The target was a TonB C-terminal domain-containing protein from Bacteroidota.

Target sequence: MKKLICISIFFILSSISYAQKPVVTDEDVAIELVTKEMDEVFQSEDFLKKKNKKYADIKGKMVVDIGVIQSGKVATFFKVESDVTNIDFINFMSEYILTHKFKFKLQKKQRFKIRYTITF

Starting binder sequence: MRLEIYIYAGQADPIGVPVTVIIDGWRYQAFIVKDEFRDIKKAAKNDEDVVRRVAKDLGLPDPDDYRLQYIN

Folding the sequences together gives this model.
């Protein structure tokens, strides 16, 4: 009986999550989710394969501010600091950020500026 | 704080508009997504308003002094 109840709850939660984006209202929660999703992007097989093909020798850190708007899209990118000055690599990195669509929404007219550090 | 904003509107690509930001003499690079930049231009009343809206979008404080230049 407990196992059937747990399976049903998991199915319901999974369906809600994939059908509708949750609305995040707390900035600390938004920071955690942005960090998690950006980590997944920059640890992804797609990113690592392309980076290692053209930019294998480029290593360091970059600190960016990511402007996230109500829809969960990125509106702005601001490079706060960077160990590297290679413009082609910086543009390569920024495209992954600028085109990312977060799996959450914010409240109406809300936006957050999220500082994120990437190690490459 | 003195804020200088150089908007490279002629070099915009499908994703965004490149922006060079100088904050008290220090140079930074930024991007504003194309639709967001269009919304800023439509909403802004004058150049000062453009600067304040761009600063807000980039998470910068309101400047005490500014310069705005479009590079086409």
């Amino acid at each position: 009986m407990k196992k059937l109840i747990c399976i049903s709850i998991f199915f319901i939660l999974s369906s809600i999550s994939y059908a509708q984006k949750p609305v995040v209202t707390d900035e600390d929660v938004a920071i955690e989710l942005v960090t998690k999703e950006m980590d997944e992007v920059f640890q992804s097989e797609d990113f690592l394969k392309k980076k290692n093909k053209k930019y294998a020798d480029i290593k360091g850190k970059m600190v960016v501010d990511i402007g996230v708007i109500q829809s969960g899209k990125v509106a702005t990118f601001f490079k706060v600091e960077s160990d590297v000055t290679n413009i082609d690599f910086i543009n390569f990195m920024s495209e992954y950020i600028l085109t990312h669509k977060f799996k959450f929404k914010l409240q109406k007219k809300q936006r957050f500026k999220i500082r994120y550090t990437i190690t490459f | 704080m003195r804020l200088e904003i150089y908007i490279y509107a002629g070099q915009a690509d499908p994703i965004g508009v490149p922006v060079t930001v100088i904050i008290d003499g220090w140079r930074y690079q930024a991007f504003i997504v194309k639709d967001e930049f269009r919304d800023i231009k439509k909403a802004a009343k004058n150049d000062e308003d453009v600067v304040r809206r761009v600063a807000k979008d980039l998470g910068l404080p309101d400047p005490d002094d500014y310069r705005l230049q479009y590079i086409n």

All structures and binding effects were computed with a model, not measured.

## Mutant 1

The binder received two replacements, I to W at position 15 and E to K at position 36. I15 had rested against target E95, L98 and T99, while E36 had touched target A75 and formed a salt bridge with R111. The predicted effect was strongly negative, and the binder could not be placed reliably. Tryptophan may have crowded the target helix, or lysine may have repelled R111.

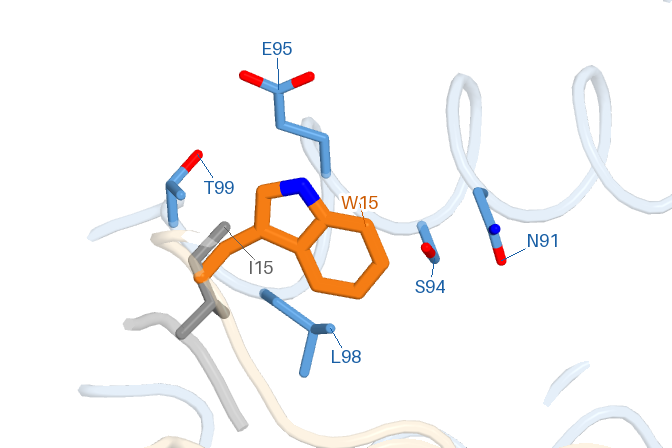
I to W at position 15 near target N91, S94, E95, L98 and T99, with the old side chain gray, the new one orange and target residues blue. Throughout, dashed lines are the polar contacts of just the one model drawn; the text follows the consensus of the predictions, so the two can differ.

## Mutant 2

Y to K at position 28 was paired with D to P at position 57. Y28 had lain against target F78, and D57 had made a backbone hydrogen bond to target T76 and a salt bridge with R111. Predicted binding was far weaker, with no dependable structure. Proline could have distorted the binder's second helix, while lysine removed an aromatic partner of F78.

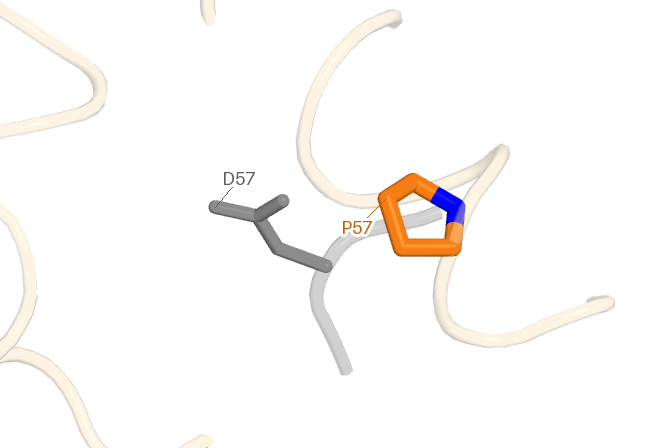
D to P at position 57, with the old binder superimposed on the new pose.

## Mutant 3

I to F at position 15 and Y to F at position 28 altered the binder's contacts with the target helix and target F78, respectively. The pair was predicted to be highly deleterious. The binding geometry became uncertain, perhaps because position 15 lacked room for a ring, although the lost tyrosine hydroxyl could also have mattered.

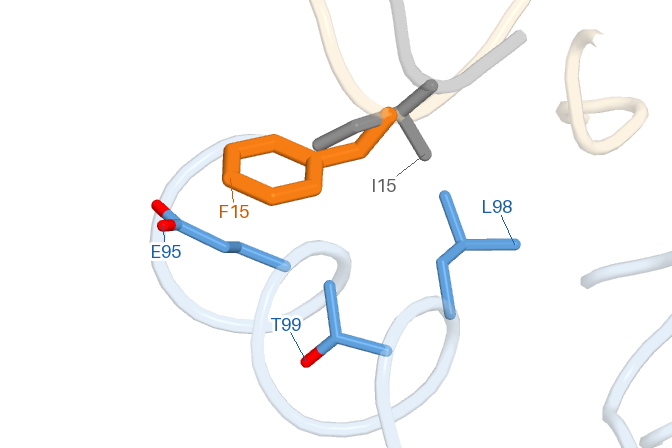
I to F at position 15, beside target E95, L98 and T99.

## Mutant 4

This mutant combined A to F at position 30 with L to M at position 60. A30, in the binder's third strand, had touched target F78, whereas L60 had no consistent contact. The combination was predicted to destabilize the complex severely. No clear arrangement emerged, possibly because a large ring at position 30 forced the paired binder and target strands apart.

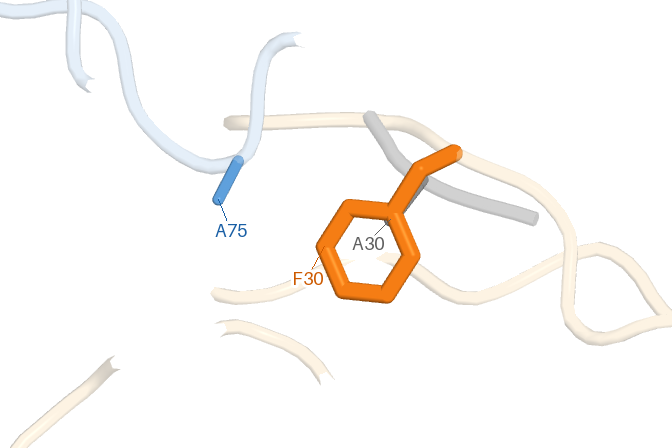
A to F at position 30 near target A75, with the old binder overlaid on the new pose.

## Mutant 5

Next came I to M at position 23 and V to F at position 33. I23 had only grazed target F78, while V33 had sat against target A75, their backbones hydrogen-bonded. The replacements were predicted to be very damaging and left the binder's placement unresolved. Phenylalanine was plausibly too bulky for this end of the strand.

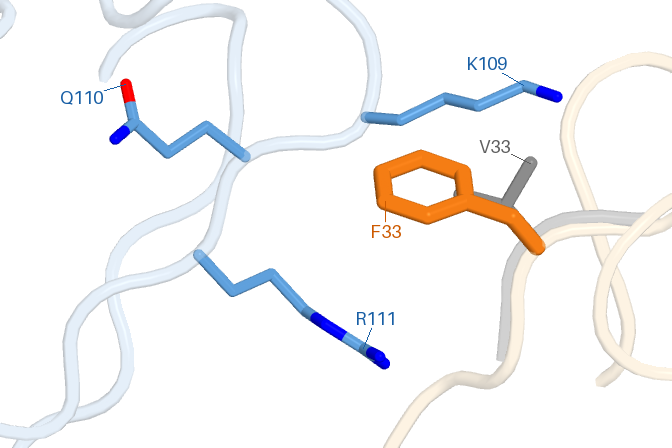
V to F at position 33 near target K109, Q110 and R111, with the old binder overlaid on the new pose.

## Mutant 6

The binder's second helix received D to A at position 57 and L to F at position 58. D57 had engaged target T76 and R111, and L58 had covered target T76 and F78. Predicted binding was far stronger, and this mutant replaced the start as the best design so far.

F58 kept both of leucine's partners, whereas A57 lost the salt bridge and only brushed T76. Binder F31 gained contact with target S94, and binder I32 eased away from T76. The aromatic ring may have fitted better beside F78, and alanine may have steadied the helix, but neither replacement was tested alone.

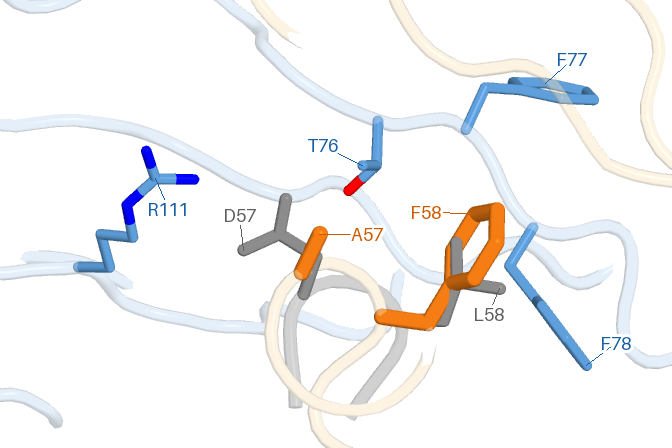
D to A at position 57 and L to F at position 58, with target T76, F77, F78 and R111.

## Mutant 7

F to W at position 31 and F to I at position 58 were made in this new background. F31 had contacted target F77, S94 and L98, and F58 had met T76 and F78. The predicted effect was sharply negative. W31 exchanged target S94 for I90, I58 kept the same partners, and binder Q29 lost its packing against target K79. The larger indole may have shifted the strand, or β-branched isoleucine may have suited the helix poorly.

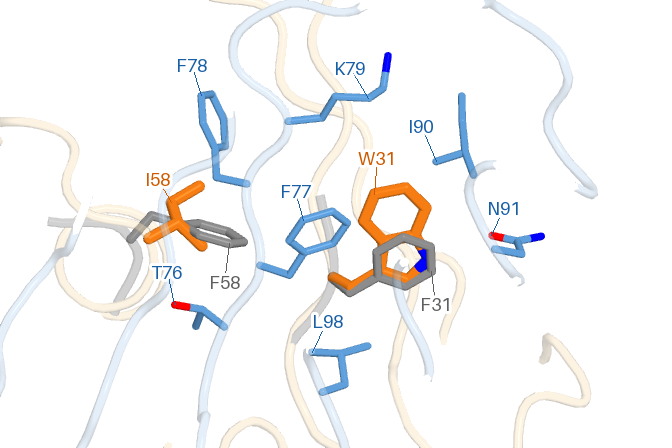
F to W at position 31 and F to I at position 58, with target T76 to K79, I90, N91 and L98.

## Mutant 8

F to N at position 31 accompanied I to S at position 32. F31 had bridged the target's strand and helix, while I32 had skimmed target A75 and T76. Predicted binding was much weaker, and no trustworthy complex was obtained. Small polar side chains probably could not replace the lost hydrophobic surface.

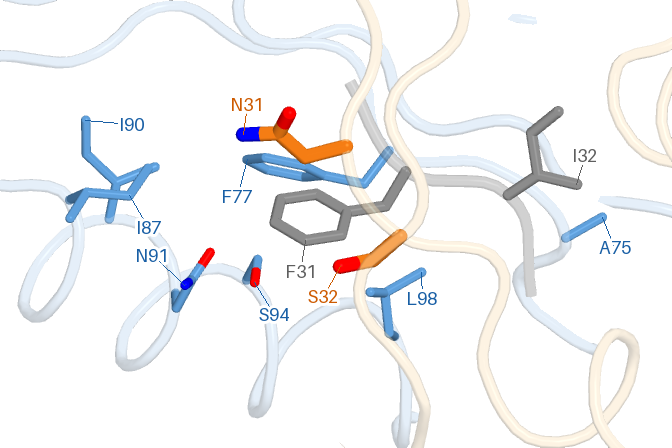
F to N at position 31 and I to S at position 32, with target residues including A75, F77, S94 and L98.

## Mutant 9

The replacements were Q to S at position 29 and A to V at position 57. Q29 had leaned on target K79 and paired with its backbone, and A57 had lightly touched target T76. They were predicted to be severely deleterious. Without a reliable structure, reduced packing by serine and valine's low helix propensity remained tentative explanations.

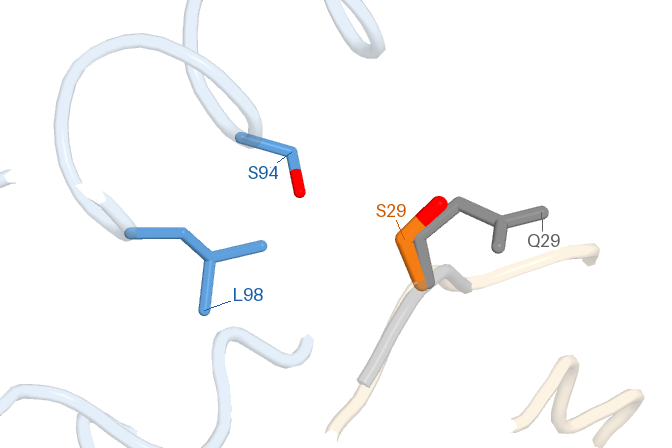
Q to S at position 29 near target S94 and L98, with the old binder superimposed on the new pose.

## Mutant 10

A to T at position 57, beside target T76, was combined with G to E at position 59, a loop residue whose backbone had hydrogen-bonded to target K113. The pair was predicted to destabilize the complex greatly. Yet T57 packed against T76 and hydrogen-bonded to target R111, while binder E59 and the F58 backbone engaged K113. These contacts did not explain the loss, although threonine, like valine, may have strained the helix.

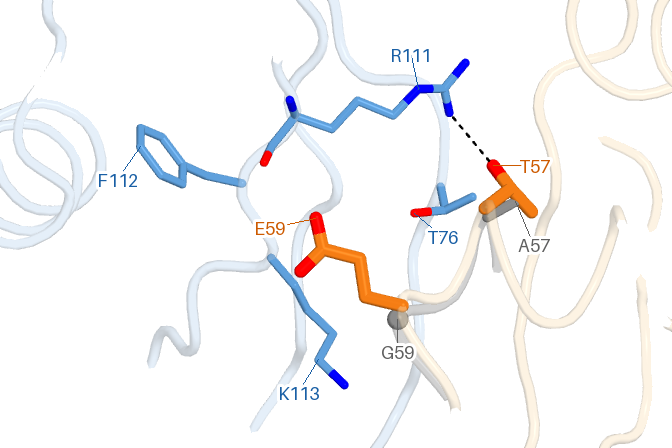
A to T at position 57 and G to E at position 59, with target T76, R111, F112 and K113.

## Mutant 11

I to L at position 5 and N to Q at position 72 altered the binder's first strand and C terminus, at sites without persistent target contacts. The result was predicted to be neutral, and neither was retained. Both new residues also stayed off the interface, which probably explained the lack of effect.

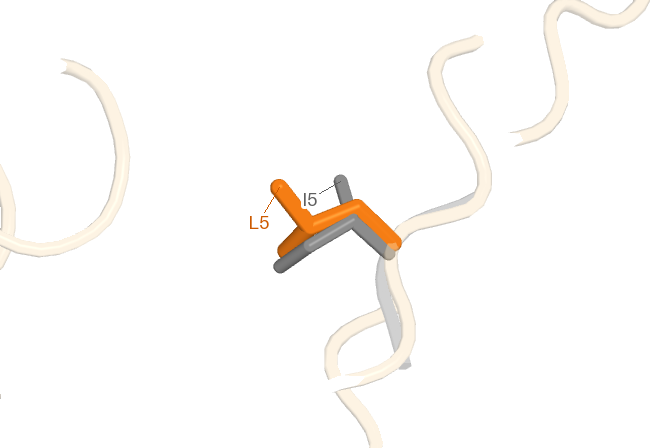
I to L at position 5, with no target residue close enough to draw.

## Mutant 12

E to V at position 36 was joined by F to Y at position 58. E36 had contacted target A75 and R111, and F58 had rested on T76 and F78. Predicted binding was far weaker, with the binder's orientation in doubt. Valine could not preserve the salt bridge, and burying tyrosine's hydroxyl may have added a penalty.

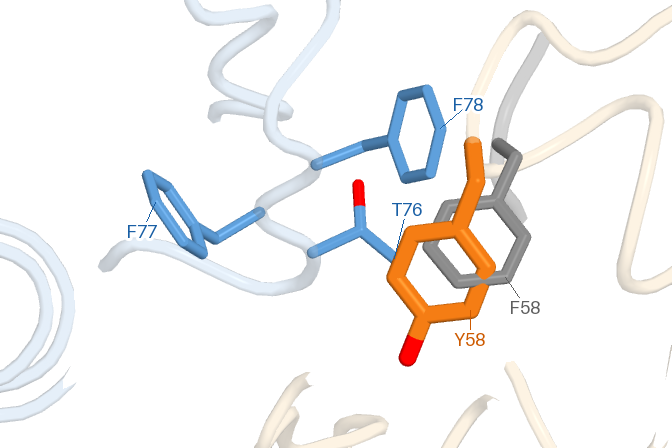
F to Y at position 58, beside target T76, F77 and F78.

## Mutant 13

This mutant carried G to K at position 16 and V to A at position 33. G16, in the second strand, had scarcely reached target L98, while V33 had touched both A75 and L98. The pair was predicted to be beneficial and was carried forward in the best design so far.

K16 lay along target N91, E95 and L98, making a hydrogen bond to N91 and a salt bridge with E95. A33 lost L98 but kept its packing and backbone pairing with A75. Lysine's long, positively charged side chain plausibly complemented this partly hydrophobic, partly acidic surface, though its contribution was not isolated.

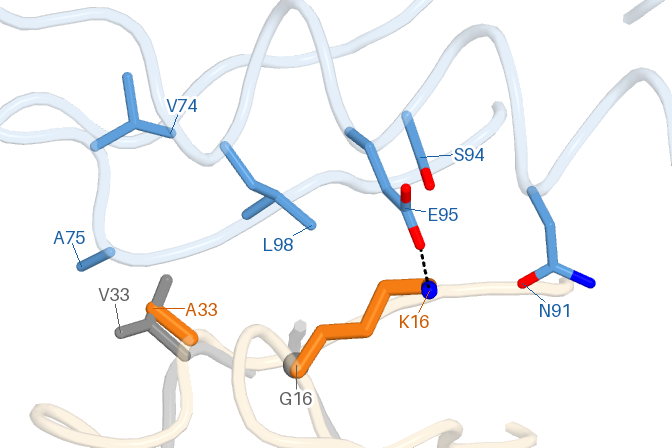
G to K at position 16 and V to A at position 33, with target V74, A75, N91, S94, E95 and L98.

## Mutant 14

Y to L at position 28 was tested with F to W at position 31. Y28 had contacted target F78, and F31 had nestled among target F77, N91, S94 and L98. The mutant was predicted to be highly damaging. L28 still met F78, but W31 traded N91, S94 and L98 for target K79 and I90, and binder K16 and G59 lost hydrogen bonds. As in mutant 7, tryptophan appeared to fit the phenylalanine site poorly.

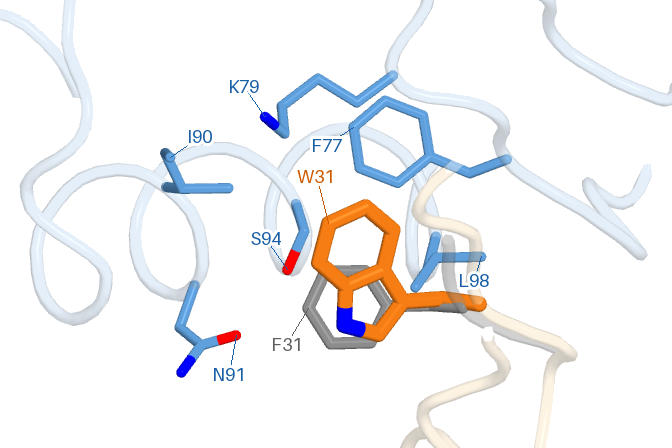
F to W at position 31, with target F77, K79, I90, N91, S94 and L98.

## Mutant 15

The third strand received A to Q at position 30 and A to W at position 33. These alanines had faced target F78 and A75, respectively. The predicted effect was strongly negative, and no convincing binding mode remained. Together with mutants 4 and 5, this suggested that close strand pairing left little room for large side chains.

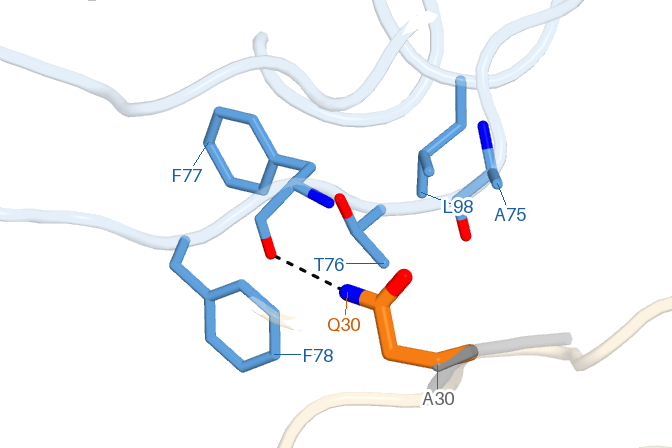
A to Q at position 30 near target A75 to F78 and L98, with the old binder overlaid on the new pose.

## Mutant 16

I to L at position 15 came with D to Y at position 35, in the first helix. I15 had touched target E95 and T99, and D35 had formed a salt bridge with target K73. The pair was predicted to be tolerated without gain and was not kept. L15 preserved isoleucine's contacts, while Y35 spread over target I69, K73, V74 and A75, adding hydrogen bonds to the target backbone. Losing the salt bridge and some packing against target N91 may have offset these additions.

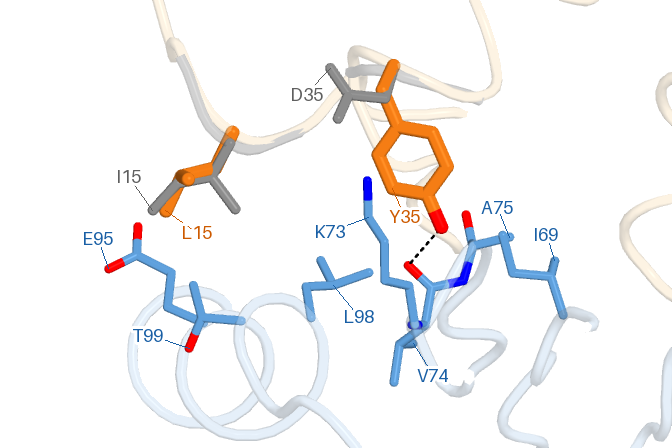
I to L at position 15 and D to Y at position 35, with target I69, K73 to A75, E95, L98 and T99.

## Mutant 17

I to V at position 15, which faced target E95 and T99, was paired with G to Q at position 59, whose backbone bonded to target K113. The effect was predicted to be neutral, leaving the best design so far unchanged. V15 kept the same partners, and Q59 added packing and hydrogen bonds along target R111 to K113. Binder K16, however, lost its hydrogen bond and salt bridge, possibly cancelling the gain.

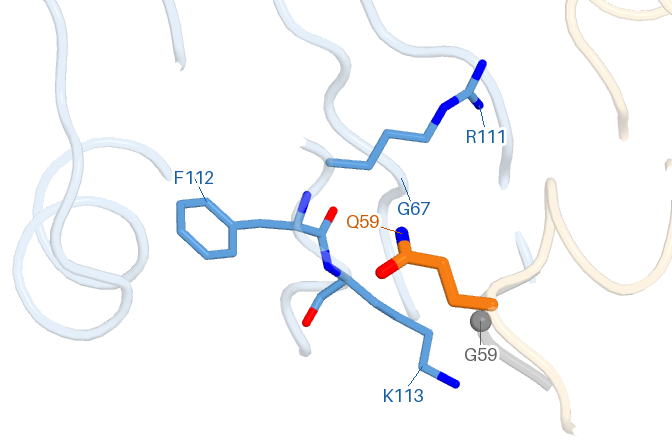
G to Q at position 59, with target G67, R111, F112 and K113.

## What the predictions favored

Mutant 13 was the best overall, with far stronger predicted binding than the start. It carried G to K at position 16, V to A at position 33, D to A at position 57 and L to F at position 58.

Final binder sequence: MRLEIYIYAGQADPIKVPVTVIIDGWRYQAFIAKDEFRDIKKAAKNDEDVVRRVAKAFGLPDPDDYRLQYIN

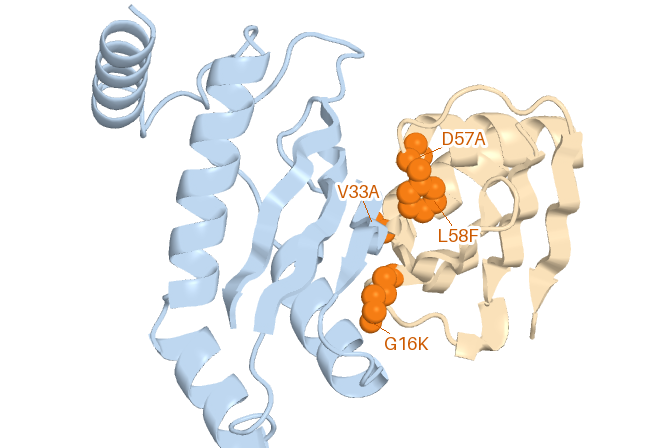
The final complex, with the target pale blue, the binder pale orange and side chains differing from the start as orange spheres.

The predictions favored a binder strand whose positions 29, 31 and 33 paired with the backbones of target K79, F77 and A75. Phenylalanine suited position 31, between the target's strand and helix, and position 58, which joined binder V21, Y28 and A30 around target F78. Alanine suited positions 30, 33 and 57, and an aliphatic side chain suited position 15. Around this core, binder K16, D35 and E36 complemented the charges of target E95, K73 and R111.

Because replacements came in pairs, individual preferences remained inferences. The predictions disfavored mutants with aromatic rings at position 15, bulk at 30 or 33, substitutes for phenylalanine at 31, isoleucine or tyrosine at 58, proline or β-branched residues at 57, or no acidic side chain at 36. Extra contacts alone did not ensure stronger predicted binding.